# Fitting a nanobody to the acidic face of an acyl carrier protein

The target is an acyl carrier protein from Elusimicrobiota. Proteins of this family carry growing acyl chains on a phosphopantetheine arm attached to a conserved serine. The binder is a nanobody, a single antibody domain that reaches its target mainly through three loops, CDR1, CDR2 and CDR3.

Target sequence: MIKEEIIRKVNDALIKEFELDPAVMKPDANFFADLGLDSLDAVDMVVVLEQAFKVKMRTNYEIGKIITLNDLYNYIEGLMKKNV

Starting nanobody sequence: QVQLVESGGGSVQAGGSLRLSCVASGDTDSLKSLGWFRQAPGKEREGVAALRTLSGVTYYADSVKGRFTVSLDNAKNTVYLQMNSLKPEDTALYYCAAMLPAGRGDYQPEAYDYWGQGTQVTVSA

This is the structural model for those sequences.
């Protein structure tokens, strides 16, 4: 899966699940400060993305360092490359 | 549109138990959270217990931890509040509430979009 497909799939899943404004879905957007998500939305976000990409994210303790959309795209790209 | 109907309230002596039920109907497939709030006379409405429907994560107010349990039966679209070891200070009107995906706020009343009529719980000494 190429990077552009990862970005599109992530954004579509998050916009749908949380009813986000597509206009704020910028790579540097902070999940809390810019997207307005709360701490429990972050847990739901992990579940949504695990289902969409068929990966396990919750067993990887690096998730706590994911702050922006771009961090998330890079993290998922890394998972998809390692688990081929 | 979502409708919420509570039941199971009543009068009980301190130390007793009650189980509240809340049946959700209508457009329930996308609800993000279901929860219980309460309001005692002269007090603001406060969160008691809630859960996130996708992740199953639960919240409990400190005053009820270890005594109350929130649960969801997806097949019946019903959220429950099991209340054990009840105290007179638990006396209140208990509301069921539901949050849409756009809702924000960690279990704040302002984040919940739909509300039931409430069911009275009275705990006597």
């Amino acid at each position: 899966m190429i990077k552009e497909e990862i970005i599109r799939k992530v954004n579509d899943a998050l916009i749908k699940e949380f009813e986000l404004d597509p206009a704020v879905m910028k790579p540097d957007a902070n999940f809390f400060a810019d997207l307005g998500l709360d701490s429990l939305d972050a847990v739901d976000m992990v579940v949504v993305l695990e289902q969409a990409f068929k990966v396990k994210m919750r067993t990887n303790y690096e998730i706590g360092k994911i702050i922006t959309l771009n961090d998330l795209y890079n993290y998922i790209e890394g998972l998809m490359k390692k688990n081929v | 549109q979502v409708q919420l109907v509570e039941s199971g309230g009543g009068s009980v002596q301190a130390g007793g138990s009650l189980r509240l039920s809340c049946v959700a109907s209508g457009d329930t497939d996308s609800l993000k959270s279901l929860g219980w709030f309460r309001q005692a006379p002269g007090k603001e409405r406060e969160g008691v217990a809630a859960l996130r429907t996708l992740s199953g994560v639960t919240y409990y107010a400190d005053s009820v931890k270890g005594r109350f349990t929130v649960s969801l039966d997806n097949a019946k679209n019903t959220v429950y509040l099991q209340m054990n070891s009840l105290k007179p200070e638990d006396t209140a009107l208990y509301y069921c509430a539901a949050m849409l995906p756009a809702g924000r706020g960690d279990y704040q009343p302002e984040a919940y979009d739909y509300w039931g009529q409430g069911t009275q719980v009275t705990v006597s000494a």

Residues are numbered sequentially along each chain as shown, not by an antibody scheme.

The site joins a loop to the helix that follows it. Acidic target residues (Glu17, Glu19, Asp38, Asp41, Asp44) surround greasy ones (Phe18, Leu37, Leu40, Val43, Val47), so a binder has both charge and hydrophobic surface to satisfy.

In the starting model, the binder's Lys32 formed a salt bridge with Asp41, and its Arg52 did so with Asp38, Asp41 and Asp44. Binder Ser55 hydrogen-bonded to Asp44 through both backbone and side chain. In CDR3, Pro101 lay against Phe18 and Glu19, the Arg104 side chain hydrogen-bonded to the backbone of Phe18 and Gly36, and Asp106 hydrogen-bonded to Ser39 while sitting close to the like-charged Asp38.

All structures and binding outcomes here are computed, and only experiments could show whether any of these designs binds. Each variant below is compared with the running best, which at first is the starting design.

## Ser55→Arg/Pro101→Asp/Arg104→Lys

This triple variant was a far poorer predicted binder than the running best. The old residues had contacted Asp44 (Ser55), Phe18 and Glu19 (Pro101), and Phe18, Gly36 and Leu37 (Arg104). The new ones gave no dependable bound model. Asp101 would bring negative charge towards an acidic patch, which may have hurt, but the three swaps cannot be separated.

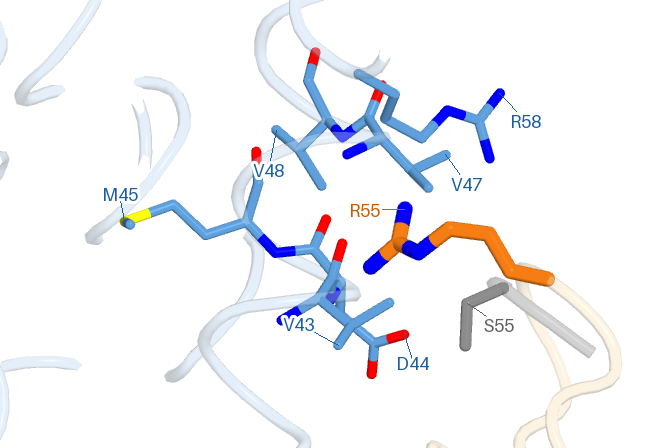
Ser55→Arg laid onto the earlier design's pose, with the old side chain gray, the new one orange and target residues including Val43, Asp44 and Val47 blue. The close-ups each come from a single predicted structure, whose polar contacts are dashed; the discussion ignores those that don't recur across predictions.

## Pro101→Arg

Predicted affinity increased with this single swap, and Arg101 was carried forward. Proline had rested against Phe18 and Glu19; arginine lay along Glu17 and Glu19 and formed a salt bridge with Glu17. Elsewhere, the hydrogen bonds from Gly105 to Asp38 and from Asp106 to Ser39 were lost. The likely gain is positive charge placed beside acidic residues.

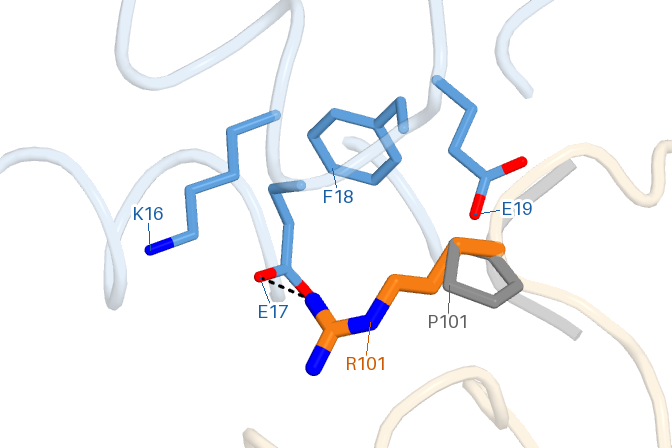
Pro101→Arg beside target residues Lys16, Glu17, Phe18 and Glu19.

## Gly105→Lys

The lysine variant was a poorer predicted binder, so Gly105 stayed. Glycine had made only slight contact with Asp38, and the model gave no trustworthy placement for its replacement. Lysine's charge should suit an aspartate, so the trouble may have been its bulk in these surroundings.

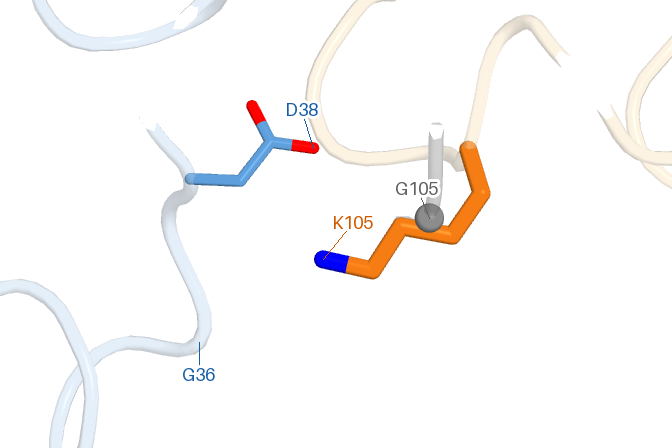
Gly105→Lys near target residues Gly36 and Asp38.

## Ala50→Val/Asp106→Gln

Together these swaps made a better predicted binder, and both were kept. Val50 brushed Leu40, where alanine had no lasting contact. Gln106 lay against Asp38 and Leu40 and hydrogen-bonded to Ser39, whereas Asp106 had put a like charge near Asp38. Lys32 also gained contact with Phe18, while Arg52 lost its salt bridge with Asp44. Relief of charge repulsion is a plausible reason, though neither swap was tested alone.

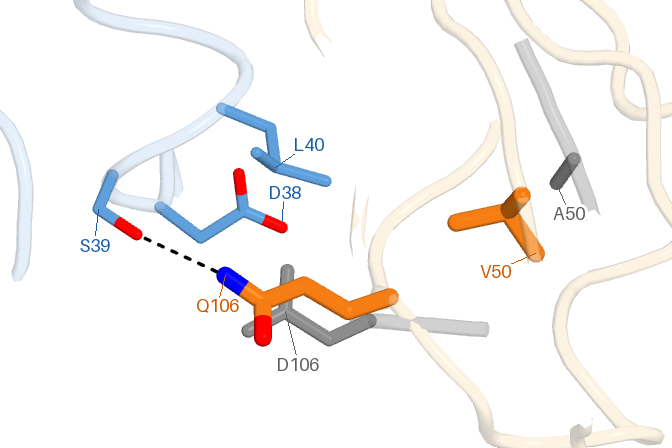
Asp106→Gln and Ala50→Val with target residues Asp38, Ser39 and Leu40.

## Arg52→His/Thr58→Leu

This pair was expected to reduce affinity greatly, and the running best was unchanged. Arg52 had bridged Asp38 and Asp41 while lying over Leu40 and Asp44; Thr58 had only grazed Leu40. Neither replacement could be placed with confidence. Histidine is shorter than arginine and often uncharged, so weaker pairing with the aspartates is one possible cause, but Leu58 may have contributed.

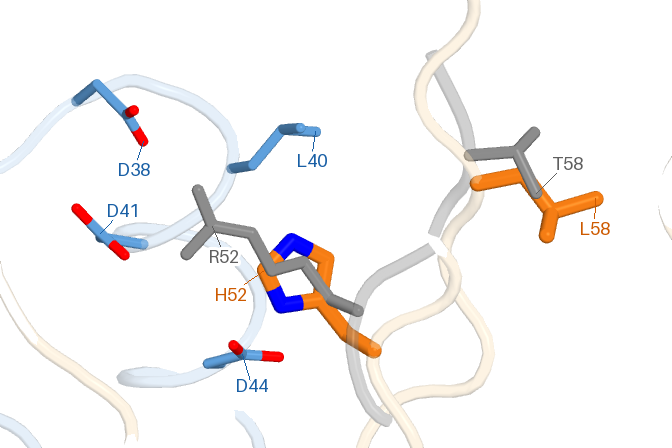
Arg52→His and Thr58→Leu with target residues Asp38, Leu40, Asp41 and Asp44.

## Gly105→Lys/Tyr107→Lys

The double-lysine variant was a far poorer predicted binder than the running best. Beforehand, Gly105 touched Asp38 lightly and Tyr107 had no stable target contact, so little direct contact was at stake. No reliable interface emerged with the lysines in place. Since two positive charges ought to suit an acidic site, the contacts do not explain the drop.

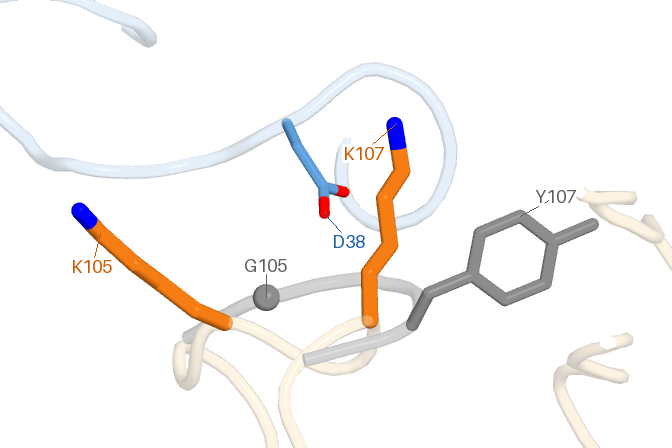
Gly105→Lys and Tyr107→Lys near target residue Asp38.

## Tyr59→Ile

Predicted affinity decreased sharply when isoleucine replaced this CDR2 tyrosine, which was therefore retained. Tyr59 had lain against Leu40, and the isoleucine variant yielded no firm model of binding. Isoleucine is also hydrophobic, so the loss may reflect the missing aromatic ring and its broad surface.

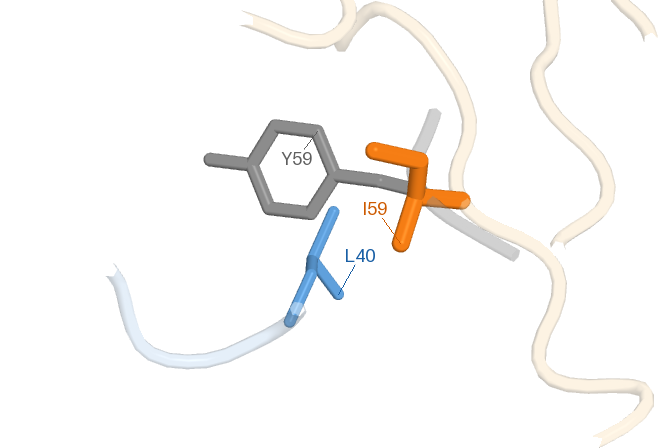
Tyr59→Ile beside target residue Leu40.

## Gly105→Lys, now with Val50 and Gln106

Tried alone in the updated background, this swap gave a far poorer predicted binder. Glycine's contact with Asp38 was again slight, and lysine again had no well-defined position at the interface. As before, added bulk is a possible reason, and the changes at 50 and 106 had not made room for it.

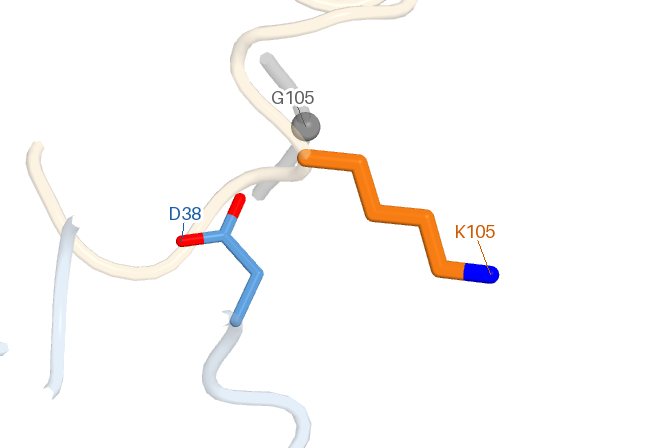
Gly105→Lys near target residue Asp38, in the updated background.

## Arg52→Gly/Arg101→Glu

This variant was expected to reduce affinity by a large margin. It removed Arg52, with its salt bridges to Asp38 and Asp41, and replaced Arg101, which paired with Glu17, by an acid. The predicted interface was no longer dependable. Losing two positive charges and adding a negative one beside target acids probably hurt, although the shares of the two swaps are unknown.

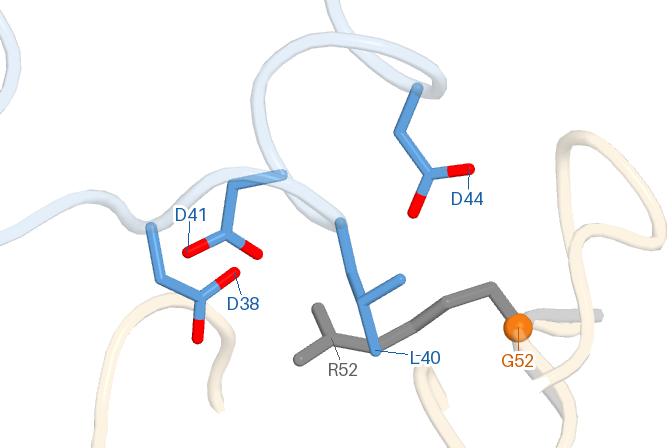
Arg52→Gly laid onto the earlier design's pose, with target residues Asp38, Leu40, Asp41 and Asp44.

## Ser55→Gly/Gln106→Ala

Here too the result was a far poorer predicted binder, and neither swap was kept. Ser55 had touched Val43 and hydrogen-bonded to Asp44 through backbone and side chain; Gln106 had contacted Asp38 and Leu40 and hydrogen-bonded to Ser39. Glycine and alanine have no side chain able to form such hydrogen bonds, a likely but unseparated cost.

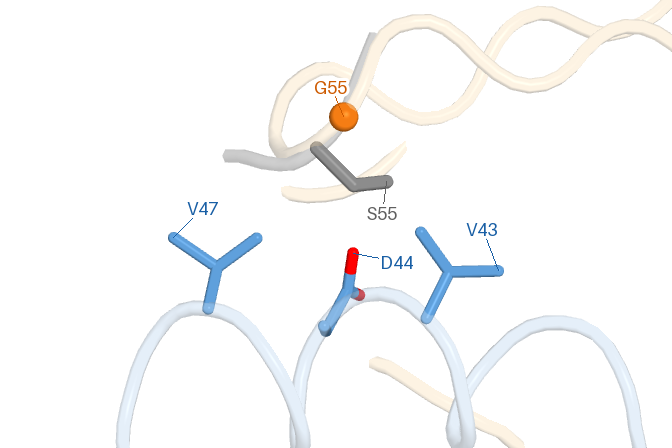
Ser55→Gly with target residues Val43, Asp44 and Val47.

## Ser55→Thr

Even this conservative swap made a far poorer predicted binder, so Ser55 remained. Threonine keeps the hydroxyl that serine used with Asp44, yet its contacts could not be modelled reliably. Loss of polarity cannot be the explanation; the extra methyl group may simply have been too large for the spot.

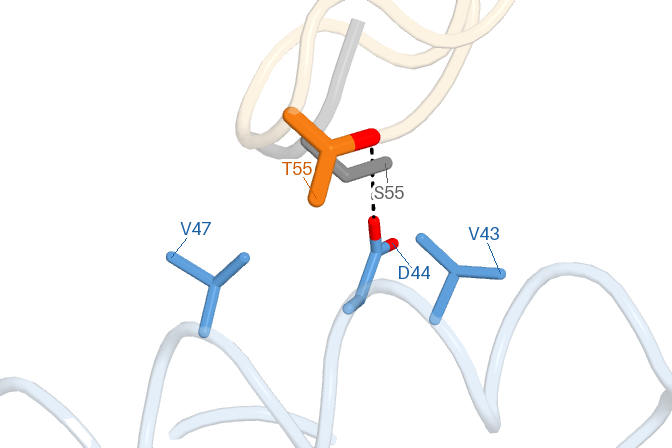
Ser55→Thr with target residues Val43, Asp44 and Val47.

## Ser33→Ile/Arg104→Ser/Gln106→Arg

Predicted affinity fell a long way with this trio. Ser33 had no lasting target contact, but the Arg104 side chain hydrogen-bonded to the backbone of Phe18 and lay against Gly36 and Leu37, while Gln106 engaged Asp38, Leu40 and Ser39. None of the replacements settled convincingly. Serine is too short to match arginine's reach, which may have mattered, but the trio does not isolate it.

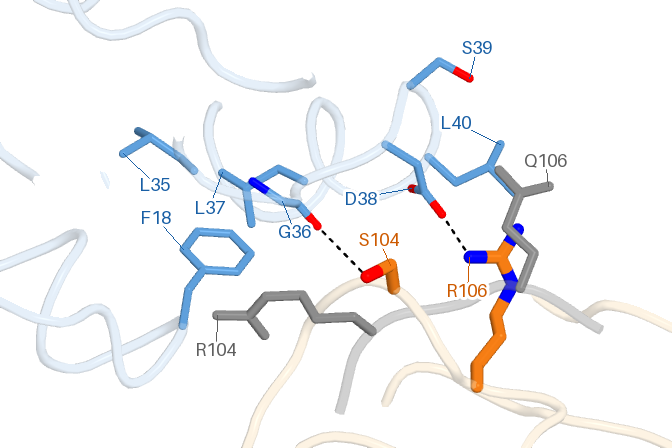
Arg104→Ser and Gln106→Arg with target residues including Phe18, Gly36, Leu37, Asp38 and Ser39.

## Arg52→Leu/Gly105→Lys/Tyr107→Lys

This combination was a better predicted binder, and all three swaps were carried forward. Leu52 gave up arginine's salt bridges with Asp38 and Asp41 and lay against Leu40 and Val43. Lys105 contacted Gly36 and its backbone hydrogen-bonded to Asp41. Lys107 contacted Asp38 and Leu40, with a backbone hydrogen bond to Asp38 and a side-chain one to Ser39. Nearby, Lys32 exchanged its salt bridge with Asp41 for one with Glu17.

The two lysines had failed in this same background without Leu52, so Leu52 made the difference in their company. Its fit to greasy target residues may be why. Leu52 without the lysines was not tested.

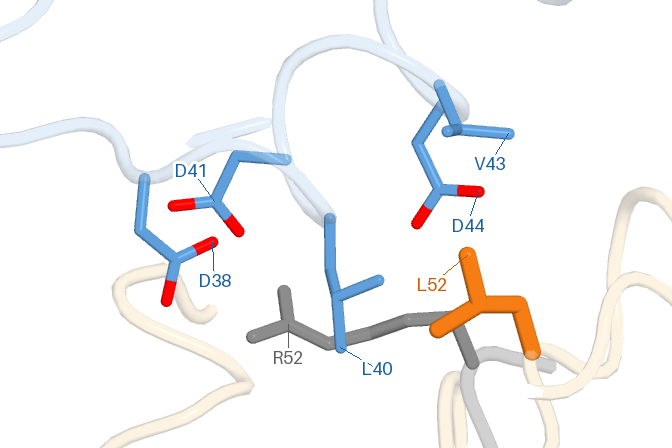
Arg52→Leu with target residues Asp38, Leu40, Asp41, Val43 and Asp44.

## Ser55→Ala

Removing the hydroxyl gave a far poorer predicted binder. In the new running best, Ser55 only skimmed Val43, Asp44 and Val47, and Ala55 still skimmed Val47. Such a small change in contact does not explain so large a drop.

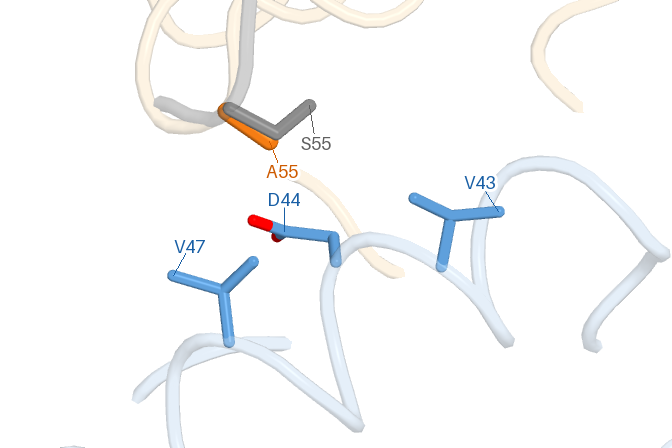
Ser55→Ala with target residues Val43, Asp44 and Val47.

## Ser55→Leu

Leucine at the same position was also expected to reduce affinity severely. Serine's light contacts with Val43, Asp44 and Val47 gave way to no credible arrangement. Although hydrophobic neighbours are close by, leucine is much bulkier than serine, and crowding is a reasonable guess.

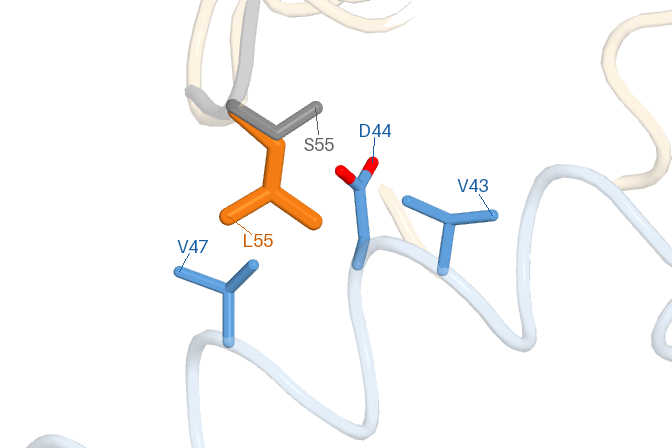
Ser55→Leu laid onto the earlier design's pose, with target residues Val43, Asp44 and Val47.

## Arg101→Gln

This variant was a far poorer predicted binder, and Arg101 stayed. By this stage arginine touched Glu17 only lightly, yet neutral glutamine left the interface without a reliable model. Loss of positive charge near target acids may contribute, but so slight a contact does not account for the size of the effect.

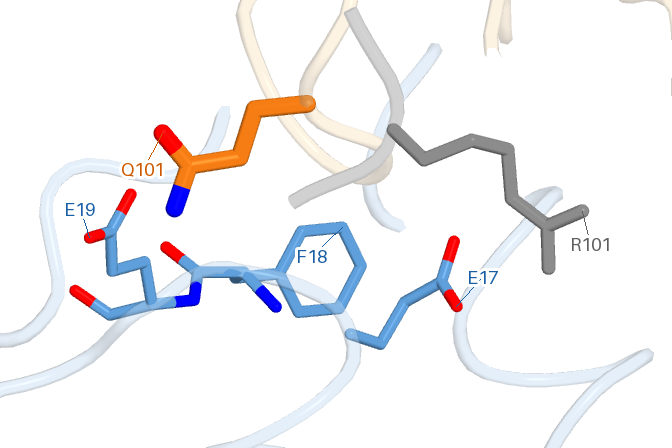
Arg101→Gln laid onto the earlier design's pose, with target residues Glu17, Phe18 and Glu19.

## Leu100→Gly

Predicted affinity increased with this swap, and Gly100 joined the running best. Neither leucine nor glycine had a stable target contact, so the contacts offer no explanation. Glycine does make a chain more flexible, and an indirect effect on the shape of CDR3 is possible.

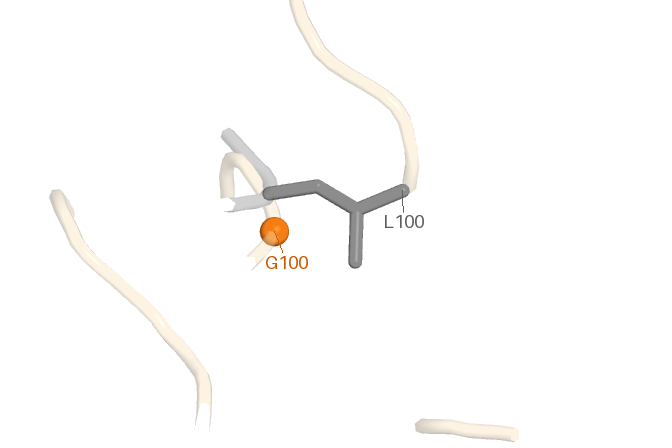
Leu100→Gly in CDR3, with no target residue close enough to be drawn.

## Gln106→Ile

Isoleucine made a far poorer predicted binder. Gln106 had contacted Leu40, hydrogen-bonded to Asp41 and Asp44 through its side chain, and hydrogen-bonded to Asp38 through its backbone. Isoleucine could not be placed confidently. Its side chain cannot hydrogen-bond, which probably matters beside two aspartates.

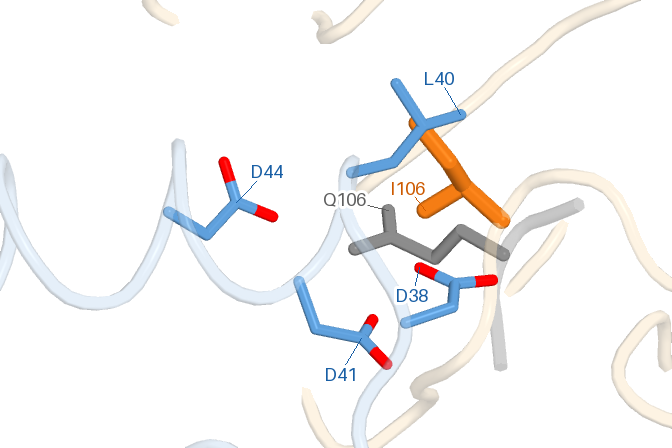
Gln106→Ile laid onto the earlier design's pose, with target residues Asp38, Leu40, Asp41 and Asp44.

## Ala102→Arg

This swap left predicted affinity about the same, so Ala102 was retained. Alanine had rested against Glu19. Arginine reached Lys16, Glu17 and Glu19, and its side chain hydrogen-bonded to the backbone of Lys16, but it also came close to that lysine's like charge. The new contacts and the repulsion may roughly have cancelled.

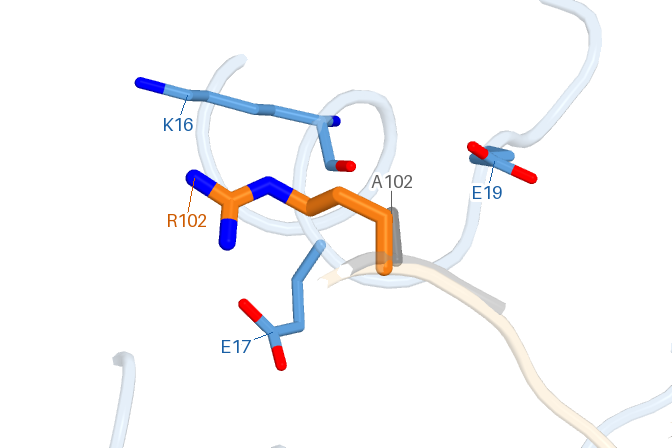
Ala102→Arg with target residues Lys16, Glu17 and Glu19.

## The final design

The overall best is the design that gained Gly100. Relative to the start it carries Ala50→Val, Arg52→Leu, Leu100→Gly, Pro101→Arg, Gly105→Lys, Asp106→Gln and Tyr107→Lys, and it is a far better predicted binder.

Final nanobody sequence: QVQLVESGGGSVQAGGSLRLSCVASGDTDSLKSLGWFRQAPGKEREGVAVLLTLSGVTYYADSVKGRFTVSLDNAKNTVYLQMNSLKPEDTALYYCAAMGRAGRKQKQPEAYDYWGQGTQVTVSA

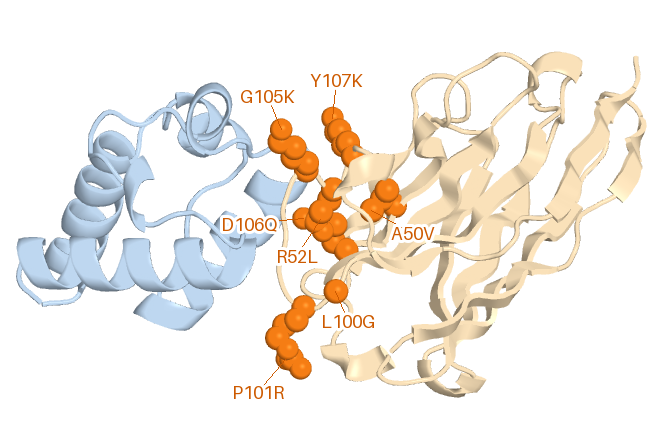
The whole final complex, with the target pale blue, the binder pale orange and the side chains that differ from the start shown as orange spheres.

## What this target wants from a binder

The predictions favor a hydrophobic CDR2 over the target's Leu40, Val43 and Val47. In the final model Val50, Leu52 and Tyr59 meet Leu40, Leu52 and Val57 meet Val43, and Leu54 meets Val47. Tyr59 is best left aromatic, since isoleucine failed there. Leu52 is supported only alongside Lys105 and Lys107; histidine and glycine failed at 52, each with a second swap. Ser55 is best left alone: every replacement tried, small or large, did badly, though its contacts do not fully show why.

Around the acidic rim, the predictions favor positive charge in suitable places. Lys32 pairs with Glu17, and Lys107 reaches Asp38 and Ser39. Arginine is favored at 101, where glutamine failed alone and acids failed in combinations, even though Arg101 has no notable contact in the final model. Charge is not enough by itself, however: Lys105 failed until Leu52 and Lys107 accompanied it.

Position 106 favors glutamine, a neutral side chain that can hydrogen-bond to Asp41 and Asp44. Isoleucine failed there alone, and alanine and arginine failed within combinations. Arg104 deserves keeping for its side-chain hydrogen bonds to the backbone of Phe18, Glu19 and Leu35, though its replacements were tested only in groups. Position 102 appears tolerant, and Gly100 helps for reasons the contacts do not reveal.

Above all, the predictions advise against acids facing the target's own acids, and against judging a swap apart from its neighbours.